Designing an antibody Fv against ribosomal protein S6

The binder covers a face of Deinococcus 30S ribosomal protein S6 formed by beta strands and neighboring loops, where hydrophobic side chains lie among charged ones. All structures are computed, and each effect reflects a model's assessment of the interface rather than a measurement.

Target: MNQYDLNLILNPNLSAEQLQTEREYIETAVKNAGAEITNLDDVGNRRLAYAVGKDREGYYLMYTIRAGGNPERDIATSLRLRDNVRRILVVRDRPEQRTKKA

Starting binder: VH: EVQLQQSGTVLARPGASVKMSCKASGYTFRFYAIHWVKQRPGQGLEWIGTIDDFMGIISYNQKFKGKAKLTAVTSASTAYMEVSSLTNEDSAVYYCTRLIDGGDDDTDYWGQGTSVTVSS VL: DVLMTQTPLSLPVSLGDQASISCRSSQSLLHDDGNTYLEWYLQKPGQSPKLLIYKVSNRASGVPDRFSGSGSGTDFTLKISRVEAEDLGVYYCFQDGDDLTFGGGTKLEIK

Predicted complex (target, then binder):
């Protein structure tokens, strides 16, 4: 079983009900990819260090997930279907490997 | 308590490179971008670039592309900047900072600065 | 890209005076999201810069209410209602757009 970070930036202007809808979709997408959520950091709205479309703010969610396979592509493909999910990063939690992408 | 601790003073020769560090503590490093700022003696502030570890994105002031290189080691909560091909114009204090971004704190945090002196 | 011009370059004051510092940008700082990401910083002698005001008029945590910011578009003002000794230093305006730009600074000093 490998651990992955699933870092998401969502539409900053979601109501509580809309946010819950997206969180439920994300949880389902992770489960359908054969993965398990082990932690969620609901970080909230942040000003972006770079533009995301016309937004200078975004709603940040960070999930920690575990999987026996390689869930990255399946999760990303599923979450791209959501207009409210603006950016997706799925990376395996390997400290040496993370510095290569940052 | 949020802190950004920078590496010590550097004396360097023209043409060399220097790599300086910025170690964060008191918060979750990957949730906040780190910006780098240059200040020559007796002069103002100049943005060099930004590293956003959350999405793995690095942005540079065009003036510093090829001069500065930003990296980070998330597991060590540390950002790095390397300045290459040093000249007298690179003698400055270099700050790392976590600018205000709408998080828990309605404020910013700055490192104490790294002084680089390039002597001929 | 975006030039930030501060006036005056030096502002001598007596303690207790009102002080006013101006910042002008070469283009509007109003973003498509309706926000203006204009900030003010103070750098005291021998110290790192520190945020005073963000989004034009919001005081950062711990900043006294004698500091106020105002303005829109290309013209912005930082006002100090009663200058204290701890307010002395160099003030910078700052914009966070496509690039990040500081003004040239205004030195607040005792007459």
């Amino acid at each position: 079983m490998n651990q992955y970070d699933l870092n998401l930036i969502l539409n900053p202007n979601l109501s509580a009900e809309q946010l819950q809808t997206e969180r439920e979709y994300i949880e389902t997408a992770v489960k359908n990819a054969g993965a398990e959520i082990t932690n969620l950091d609901d970080v909230g709205n942040r000003r972006l260090a770079y533009a995301v479309g016309k937004d200078r703010e975004g709603y940040y969610l960070m999930y920690t997930i575990r999987a026996g396979g390689n869930p990255e592509r399946d999760i990303a493909t599923s979450l791209r279907l959501r207009d409210n999910v603006r950016r997706i990063l799925v990376v395996r939690d390997r400290p040496e490997q993370r510095t290569k992408k940052a | 308590e949020v802190q950004l601790q920078q590496s010590g003073t550097v004396l360097a020769r023209p043409g060399a490179s220097v790599k300086m560090s910025c170690k964060a503590s008191g918060y979750t490093f990957r949730f906040y971008a780190i910006h780098w700022v240059k200040q020559r003696p007796g002069q103002g502030l100049e943005w060099i670039g930004t590293i956003d570890d959350f999405m793995g994105i690095i942005s540079y002031n065009q003036k510093f592309k090829g001069k500065a290189k930003l990296t980070a080691v998330t597991s060590a909560s540390t950002a790095y900047m390397e300045v290459s091909s040093l000249t007298n114009e690179d003698s400055a204090v270099y700050y790392c900072t976590r600018l205000i971004d709408g998080g828990d704190d309605d404020t910013d945090y700055w490192g104490q600065g790294t002084s680089v002196t390039v002597s001929s | 890209d975006v030039l930030m011009t501060q006036t005056p370059l030096s502002l001598p004051v007596s303690l207790g005076d009102q002080a006013s510092i101006s910042c002008r940008s070469s283009q509007s700082l109003l973003h498509d999201d309706g926000n203006t990401y204009l900030e003010w910083y103070l750098q005291k002698p021998g110290q790192s810069p520190k945020l005073l005001i963000y989004k034009v008029s919001n005081r950062a945590s711990g900043v006294p209410d004698r500091f106020s910011g105002s303005g829109s578009g290309t013209d912005f003002t930082l006002k100090i209602s009663r200058v204290e000794a701890e307010d002395l230093g160099v003030y910078y305006c700052f914009q966070d757009g496509d690039d990040l730009t500081f003004g040239g600074g205004t030195k607040l000093e005792i007459k």

Binder residues are marked HC (heavy chain) or LC (light chain) and numbered sequentially along each chain. Unmarked residues are the target's. Each trial modifies the template, meaning the best design so far.

Q: Could HC Gly56→Arg, LC Asp32→Glu and LC Asp98→Lys give the binder a tighter hold?

A: Yes, a tighter hold is predicted, and all three swaps enter the template. HC Gly56 in CDR-H2 has no lasting contact, whereas arginine packs on Leu89 and Val91, plausibly using its long hydrocarbon stem. Neither new LC residue engages the target steadily, so arginine is the likeliest contributor, though it is not tested alone.

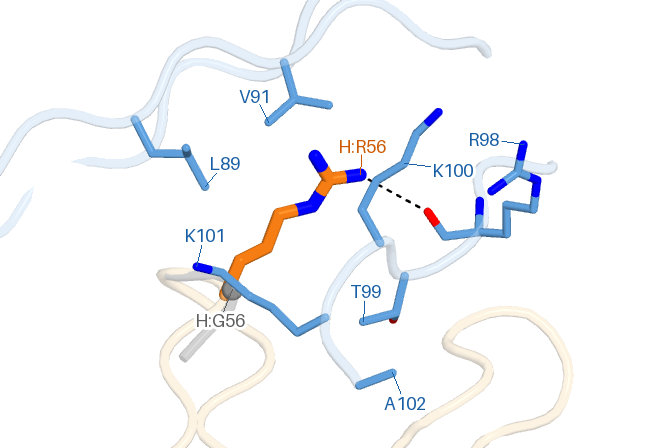
HC Gly56→Arg near Leu89 and Val91, with the old side chain gray, the new one orange and target residues blue. Only one of the repeated predictions is pictured each time, with dashes for its possible hydrogen bonds; some don't hold up in repeat predictions, and the text doesn't count them.

Q: How does a variant with HC Arg56→Phe and LC His31→Arg fare against the template?

A: It fares worse in the prediction. Phenylalanine keeps the packing on Leu89 and Val91. In CDR-L1, the new arginine lies against the target's Arg56 as histidine does, but brings two positive charges together, a possible cost.

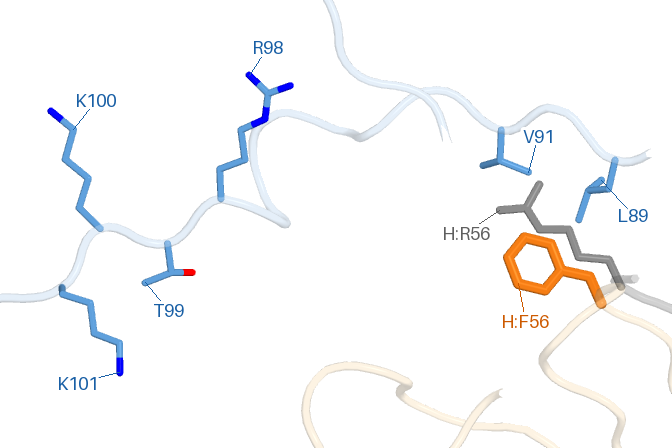
HC Arg56→Phe beside Leu89 and Val91.

Q: Are HC Ser59→Tyr, HC Asp101→Glu and LC Asn35→Gly likely to gain or lose affinity?

A: A large loss is predicted. In the template, HC Asp101 in CDR-H3 forms a salt bridge with Arg46 and a backbone hydrogen bond with Arg47, while the other two residues only graze the target. The variant cannot be placed reliably, so its contacts offer no explanation.

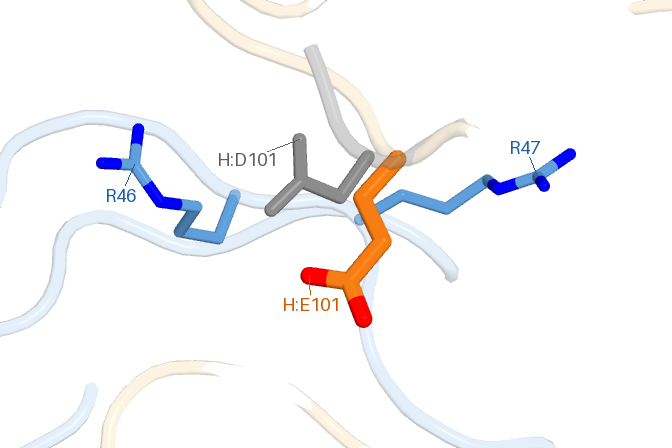
HC Asp101→Glu with Arg46 and Arg47.

Q: Gain, loss or no change from HC Ile51→Leu and HC Asp52→Pro?

A: A large predicted loss. HC position 51 stays out of contact. HC Asp52 packs on Ala49, but proline merely brushes Tyr50. Removing a polar side chain and constraining the backbone may unsettle CDR-H2.

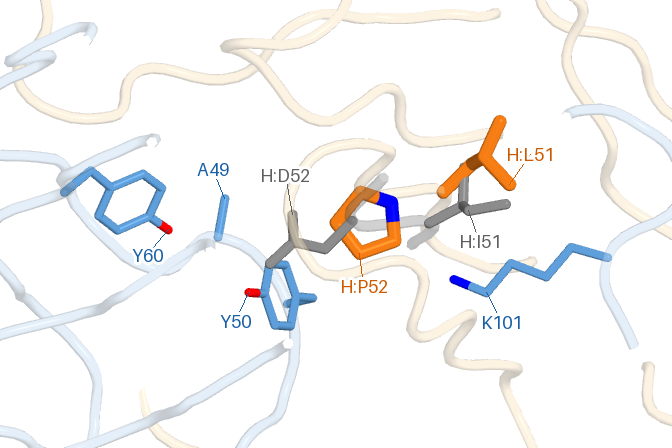
HC Asp52→Pro and HC Ile51→Leu near Ala49, Tyr50 and Tyr60.

Q: Imagine the template with HC Arg30→Lys and HC Ile100→Tyr. How would its affinity compare?

A: Predicted affinity is higher, and both swaps are kept. Lysine in CDR-H1 preserves arginine's salt bridge with Asp5 and packing on Met62. Tyrosine, like isoleucine, only skims Arg47. A salt bridge appears between LC Asp96 and the target's Arg56, but it also appears in losing variants, so the cause is unclear.

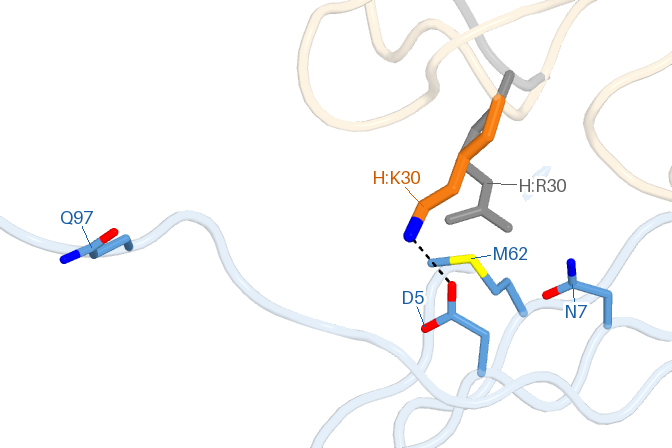
HC Arg30→Lys beside Asp5 and Met62.

Q: Could HC Tyr32→Phe and HC Asp101→Leu tighten the hold?

A: No, the modelled hold is looser. Phenylalanine still packs on Arg46 but lacks the hydroxyl for tyrosine's hydrogen bond. Leucine keeps the backbone bond to Arg47 but gives up the Arg46 salt bridge. Arg46 thus loses two polar partners at once, which may explain the decline.

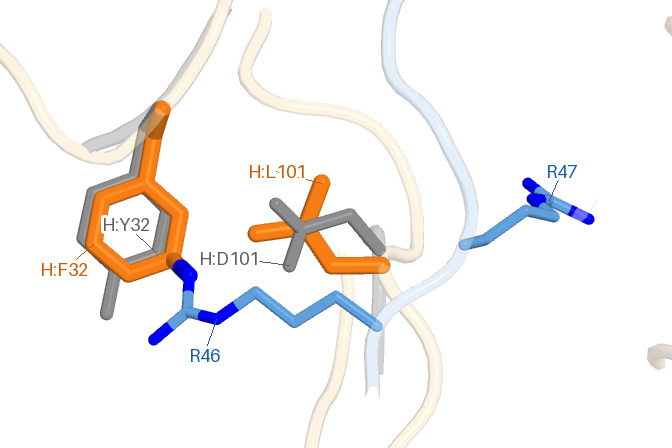
HC Asp101→Leu and HC Tyr32→Phe around Arg46 and Arg47.

Q: How does the binder fare with LC Tyr37→His and LC Gly97→Trp?

A: It is predicted to fare worse. LC Tyr37 packs on Arg47 and the target's Arg56, while histidine keeps only Arg47, adding a hydrogen bond. Tryptophan makes packing and backbone contacts with Arg56, which glycine hardly reaches. However, LC Asp96 loses its bridge to that arginine and LC Asp33 approaches the like-charged Glu57, suggesting an unfavorable rearrangement.

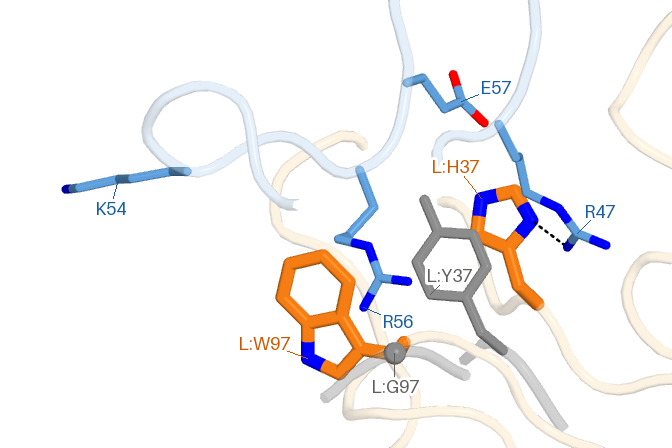
LC Tyr37→His and LC Gly97→Trp near Arg47, Arg56 and Glu57.

Q: Is affinity likely to rise or fall with HC Arg56→Asn and HC Gly103→Asn?

A: It is expected to fall sharply. The shorter HC Asn56 reaches Leu89 but not Val91, and HC Phe54 loses touch with Ile9. HC Asn103 adds packing on Asn45, though replacing glycine may restrict CDR-H3. Either swap could be responsible.

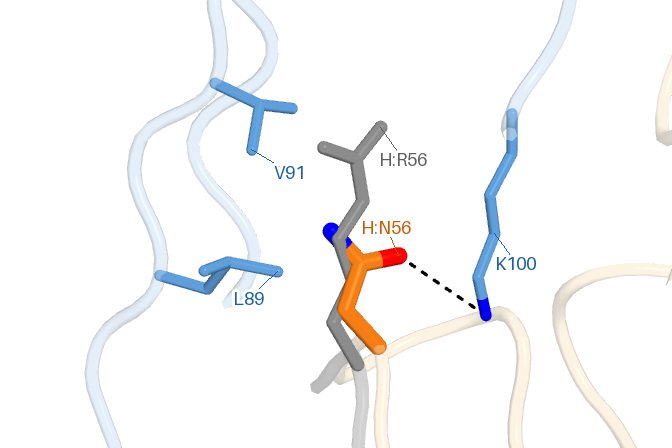
HC Arg56→Asn near Leu89 and Val91.

Q: Gain, loss or no change from HC Gly102→Pro and LC His31→Asn?

A: A predicted gain, and both join the template. Where glycine just grazes Asn45 and Arg46, proline packs on both, plus Arg47 and Glu57. Its ring may fill space while stiffening CDR-H3. LC Asn31 trades histidine's packing on the target's Arg56 for a hydrogen bond to the Lys54 backbone. Together they improve the design even though HC Asp101 loses its backbone-to-backbone bond with Arg47.

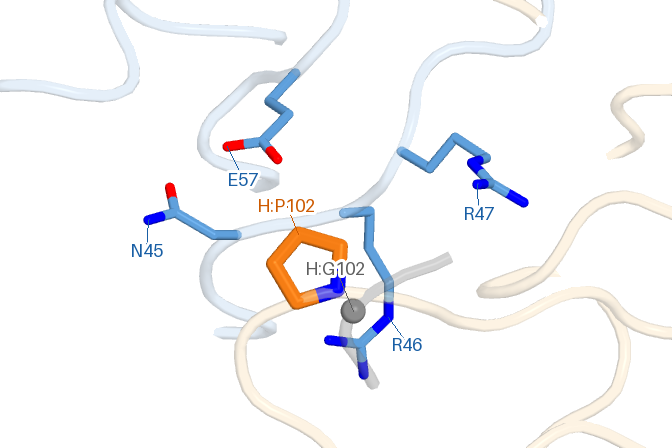
HC Gly102→Pro among Asn45, Arg46, Arg47 and Glu57.

Q: Imagine a version with HC Phe31→Lys, HC Phe54→Leu and LC Asp33→Gln. How would its affinity compare?

A: Computed affinity is lower. HC Phe31 covers Asp41, Val43 and Met62 and makes a backbone hydrogen bond to Arg46. Lysine forms a salt bridge with Asp41 and keeps Val43 but loses the others, perhaps a poor trade on a partly hydrophobic patch. Leucine retains HC Phe54's contacts. Glutamine gains a hydrogen bond to Asn13, while LC Asn31 loses its bond to Lys54.

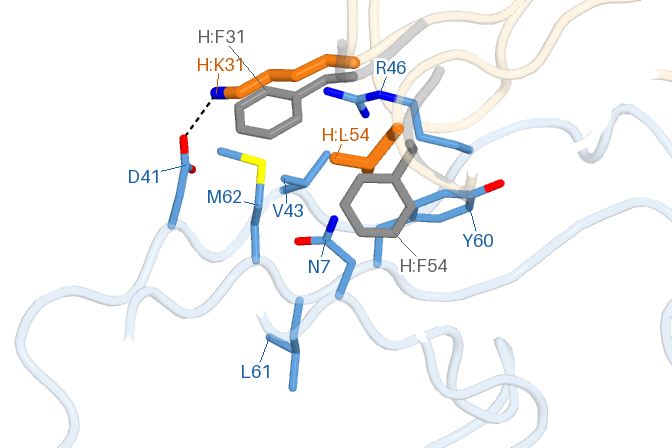
HC Phe54→Leu and HC Phe31→Lys near Asn7, Asp41, Val43, Tyr60 and Met62.

Q: Could HC Leu99→Trp, HC Tyr100→Gly and HC Thr107→Tyr give a tighter hold?

A: Yes, the predicted hold tightens, and all three CDR-H3 swaps carry forward. Leucine packs only on Arg47, whereas tryptophan's broad ring reaches Ala49 too. HC Asp101 regains its salt bridge with Arg46. HC positions 100 and 107 make little or no contact before or after, though they may influence the loop's shape.

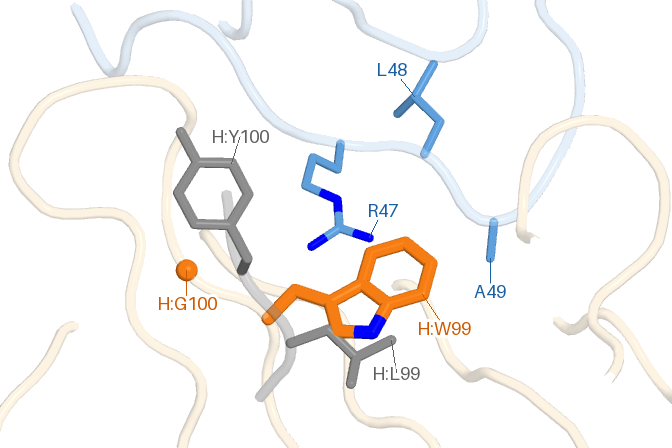
HC Leu99→Trp and HC Tyr100→Gly beside Arg47, Leu48 and Ala49.

Q: How does a variant with HC Arg56→Tyr and LC Leu100→Phe fare?

A: It fares far worse in the model. Tyrosine keeps Leu89 and Val91 and adds a hydrogen bond to Arg98, while phenylalanine packs on Ala49 as leucine does. HC Lys30 now lies near the like-charged Arg98, but the contacts do little to explain so large a drop.

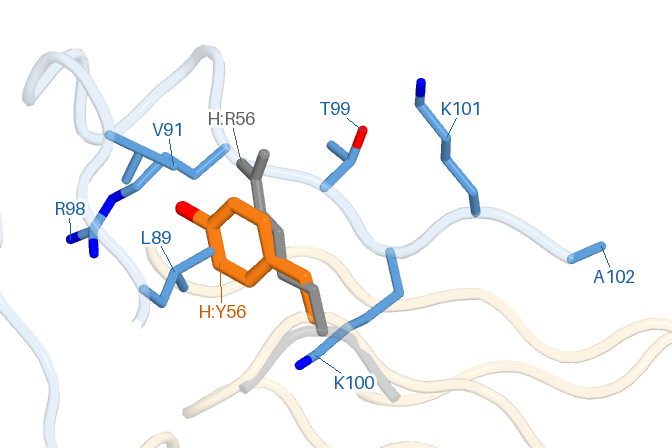
HC Arg56→Tyr near Leu89, Val91 and Arg98.

Q: Are HC Asp101→Arg, LC Glu32→Tyr and LC Glu39→Trp likely to gain or lose affinity?

A: Likely neither: predicted affinity holds, and the template stays. Salt bridges from HC Asp101 to Arg46 and LC Glu39 to Arg47 give way to arginine packing on Asn45 and tryptophan on Arg47. Tyrosine keeps glutamate's contact with Lys54 and adds a hydrogen bond to Asp55. The new contacts may offset the lost bridges, so neither bridge seems indispensable.

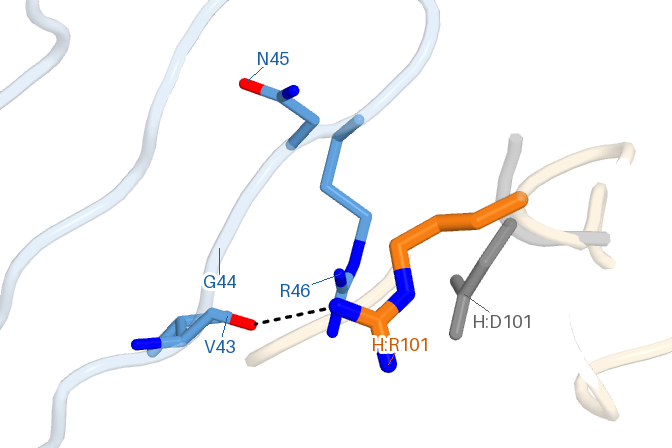
HC Asp101→Arg near Asn45 and Arg46.

Q: Gain, loss or no change from HC Tyr32→Glu, HC Phe54→Pro and LC Gly97→Asp?

A: A steep computed loss. Glutamate replaces tyrosine's hydrogen bond to Arg46 with a salt bridge, and aspartate adds a backbone bond to the target's Arg56. Proline keeps Met62 and the backbone bond to Asn7, but not phenylalanine's packing on Asn7 and Tyr60. HC Lys30 also loses Asp5 and Met62, suggesting a poorer fit across the strands.

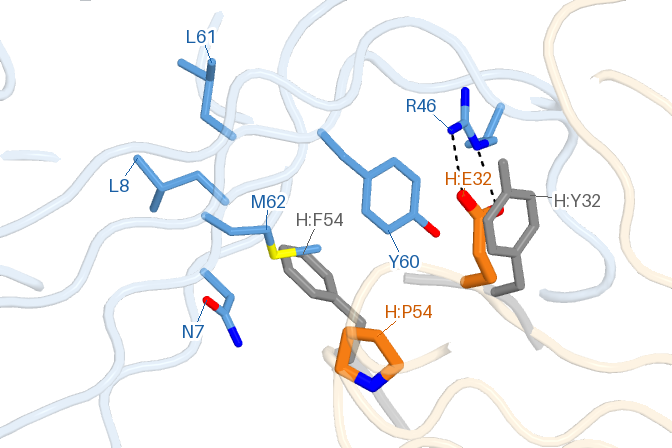
HC Phe54→Pro and HC Tyr32→Glu near Asn7, Arg46, Tyr60 and Met62.

Q: Imagine the template with HC Asp52→Val and HC Phe54→Leu. How would its affinity compare?

A: Predicted affinity is much lower. In this template HC Asp52 hydrogen-bonds to Tyr50 and Tyr60, which valine's side chain cannot do, and the HC Lys30 bridge to Asp5 also disappears. Leucine again preserves phenylalanine's contacts, making valine the likelier cause.

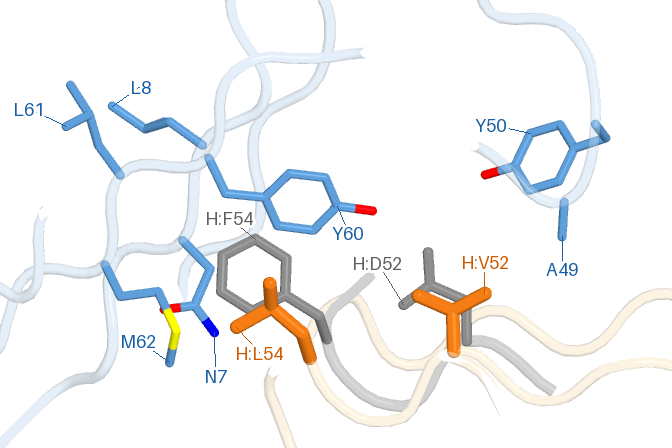
HC Phe54→Leu and HC Asp52→Val near Asn7, Tyr50, Tyr60 and Met62.

Q: Could HC Met55→Phe, HC Arg56→Gly and LC Glu32→Asn tighten the hold?

A: No, a much looser hold is predicted. Phenylalanine keeps methionine's contacts with Asn7, Ile9, Arg87, Ile88 and Leu89 and adds Leu8, though its rigid ring may fit less easily. Glycine gives up arginine's packing on Leu89 and Val91, asparagine largely withdraws from Lys54, and HC Lys30 loses its Asp5 bridge. These losses plausibly add up.

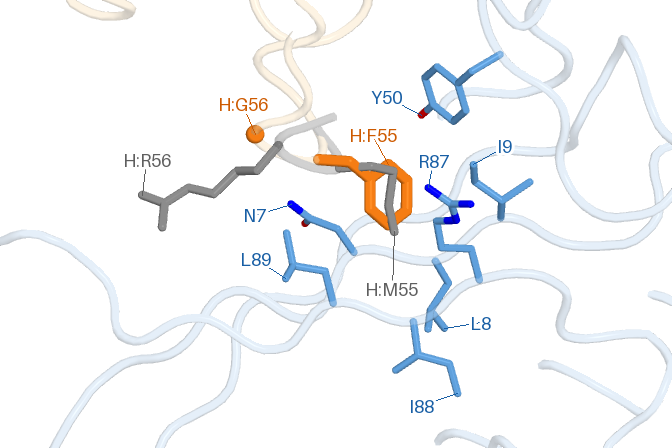
HC Met55→Phe and HC Arg56→Gly near Asn7, Ile9, Arg87 and Leu89.

Q: How does the binder fare with HC Ile51→Val and HC Ile58→Leu?

A: The prediction is that it fares worse. Neither position contacts the target steadily before or after, yet the HC Lys30 bridge to Asp5 is lost. These isoleucines may support CDR-H2, making the effect indirect.

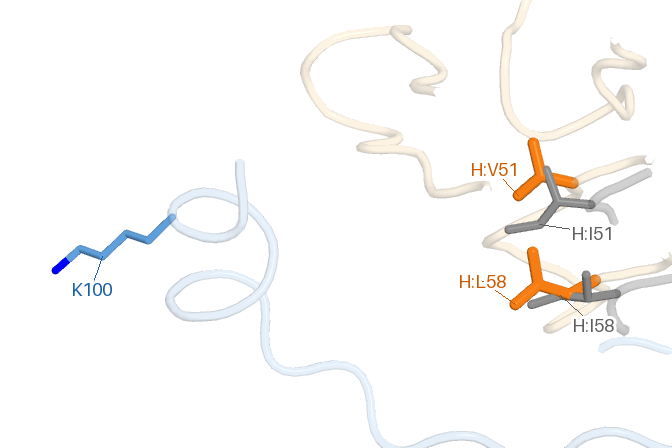
HC Ile51→Val and HC Ile58→Leu, with the target's Lys100.

Q: Is affinity likely to rise or fall with HC Lys30→Phe, HC Asp52→Met and LC Glu32→Gln?

A: It is predicted to fall. Phenylalanine keeps Met62 but cannot form lysine's salt bridge with Asp5. Methionine loses aspartate's hydrogen bonds to Tyr50 and Tyr60, and glutamine scarcely reaches Lys54. Each swap removes a charge and weakens a contact, so none can be singled out.

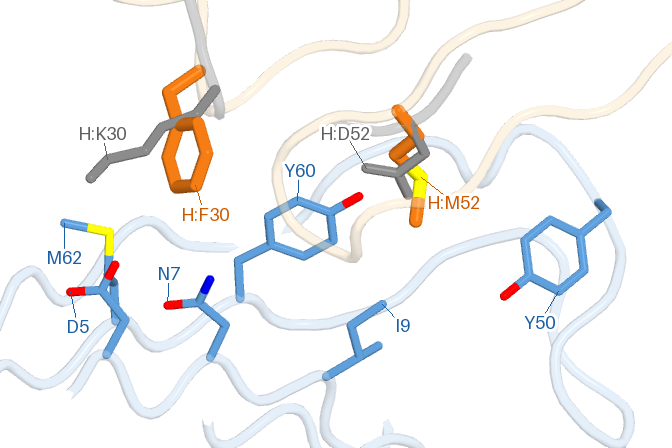
HC Asp52→Met and HC Lys30→Phe near Asp5, Tyr50, Tyr60 and Met62.

The best design is the template formed by the trial that introduces HC Trp99. It is predicted to bind far better than the starting design, with a confidently modelled interface. Its changes are HC Lys30, Arg56, Trp99, Gly100, Pro102 and Tyr107 on the heavy chain, and LC Asn31, Glu32 and Lys98 on the light chain.

Final binder: VH: EVQLQQSGTVLARPGASVKMSCKASGYTFKFYAIHWVKQRPGQGLEWIGTIDDFMRIISYNQKFKGKAKLTAVTSASTAYMEVSSLTNEDSAVYYCTRWGDPGDDDYDYWGQGTSVTVSS VL: DVLMTQTPLSLPVSLGDQASISCRSSQSLLNEDGNTYLEWYLQKPGQSPKLLIYKVSNRASGVPDRFSGSGSGTDFTLKISRVEAEDLGVYYCFQDGKDLTFGGGTKLEIK

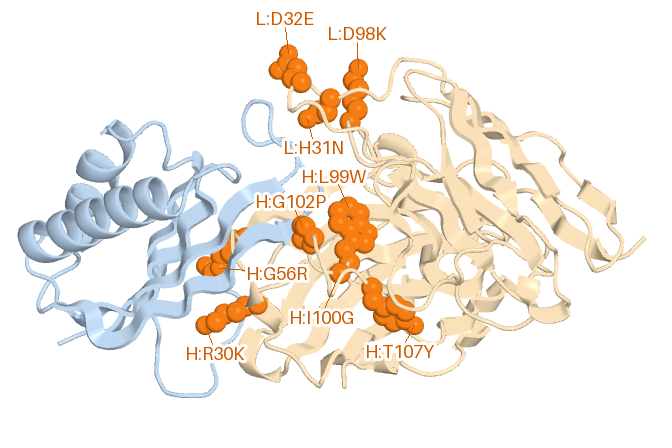
The final complex, with the target pale blue, the binder pale orange and side chains that differ from the start as orange spheres.

Because swaps come in groups, the lessons for single positions are inferences. Across the strands, the predictions favor hydrophobic packing from HC Phe31, HC Phe54 and HC Met55, with a long arginine at HC position 56 reaching Leu89 and Val91. They also favor a positive side chain at HC position 30 facing Asp5, and a small polar acid at HC position 52 facing Tyr50 and Tyr60.

Around Arg46 and Arg47, the predictions favor rings: HC Tyr32 with its hydroxyl, broad HC Trp99 and compact HC Pro102. LC Asp96 and LC Lys55 supply opposite charges for Arg47 and Glu57, while the acids at HC position 101 and LC position 39 appear replaceable when other contacts compensate.

The predictions disfavor variants that put short or aromatic residues at HC position 56, nonpolar residues at HC position 52, proline in CDR-H2, or a positive charge against the target's Arg56. Even conservative changes to the isoleucines in CDR-H2 come out worse, although neither has a steady contact with the target.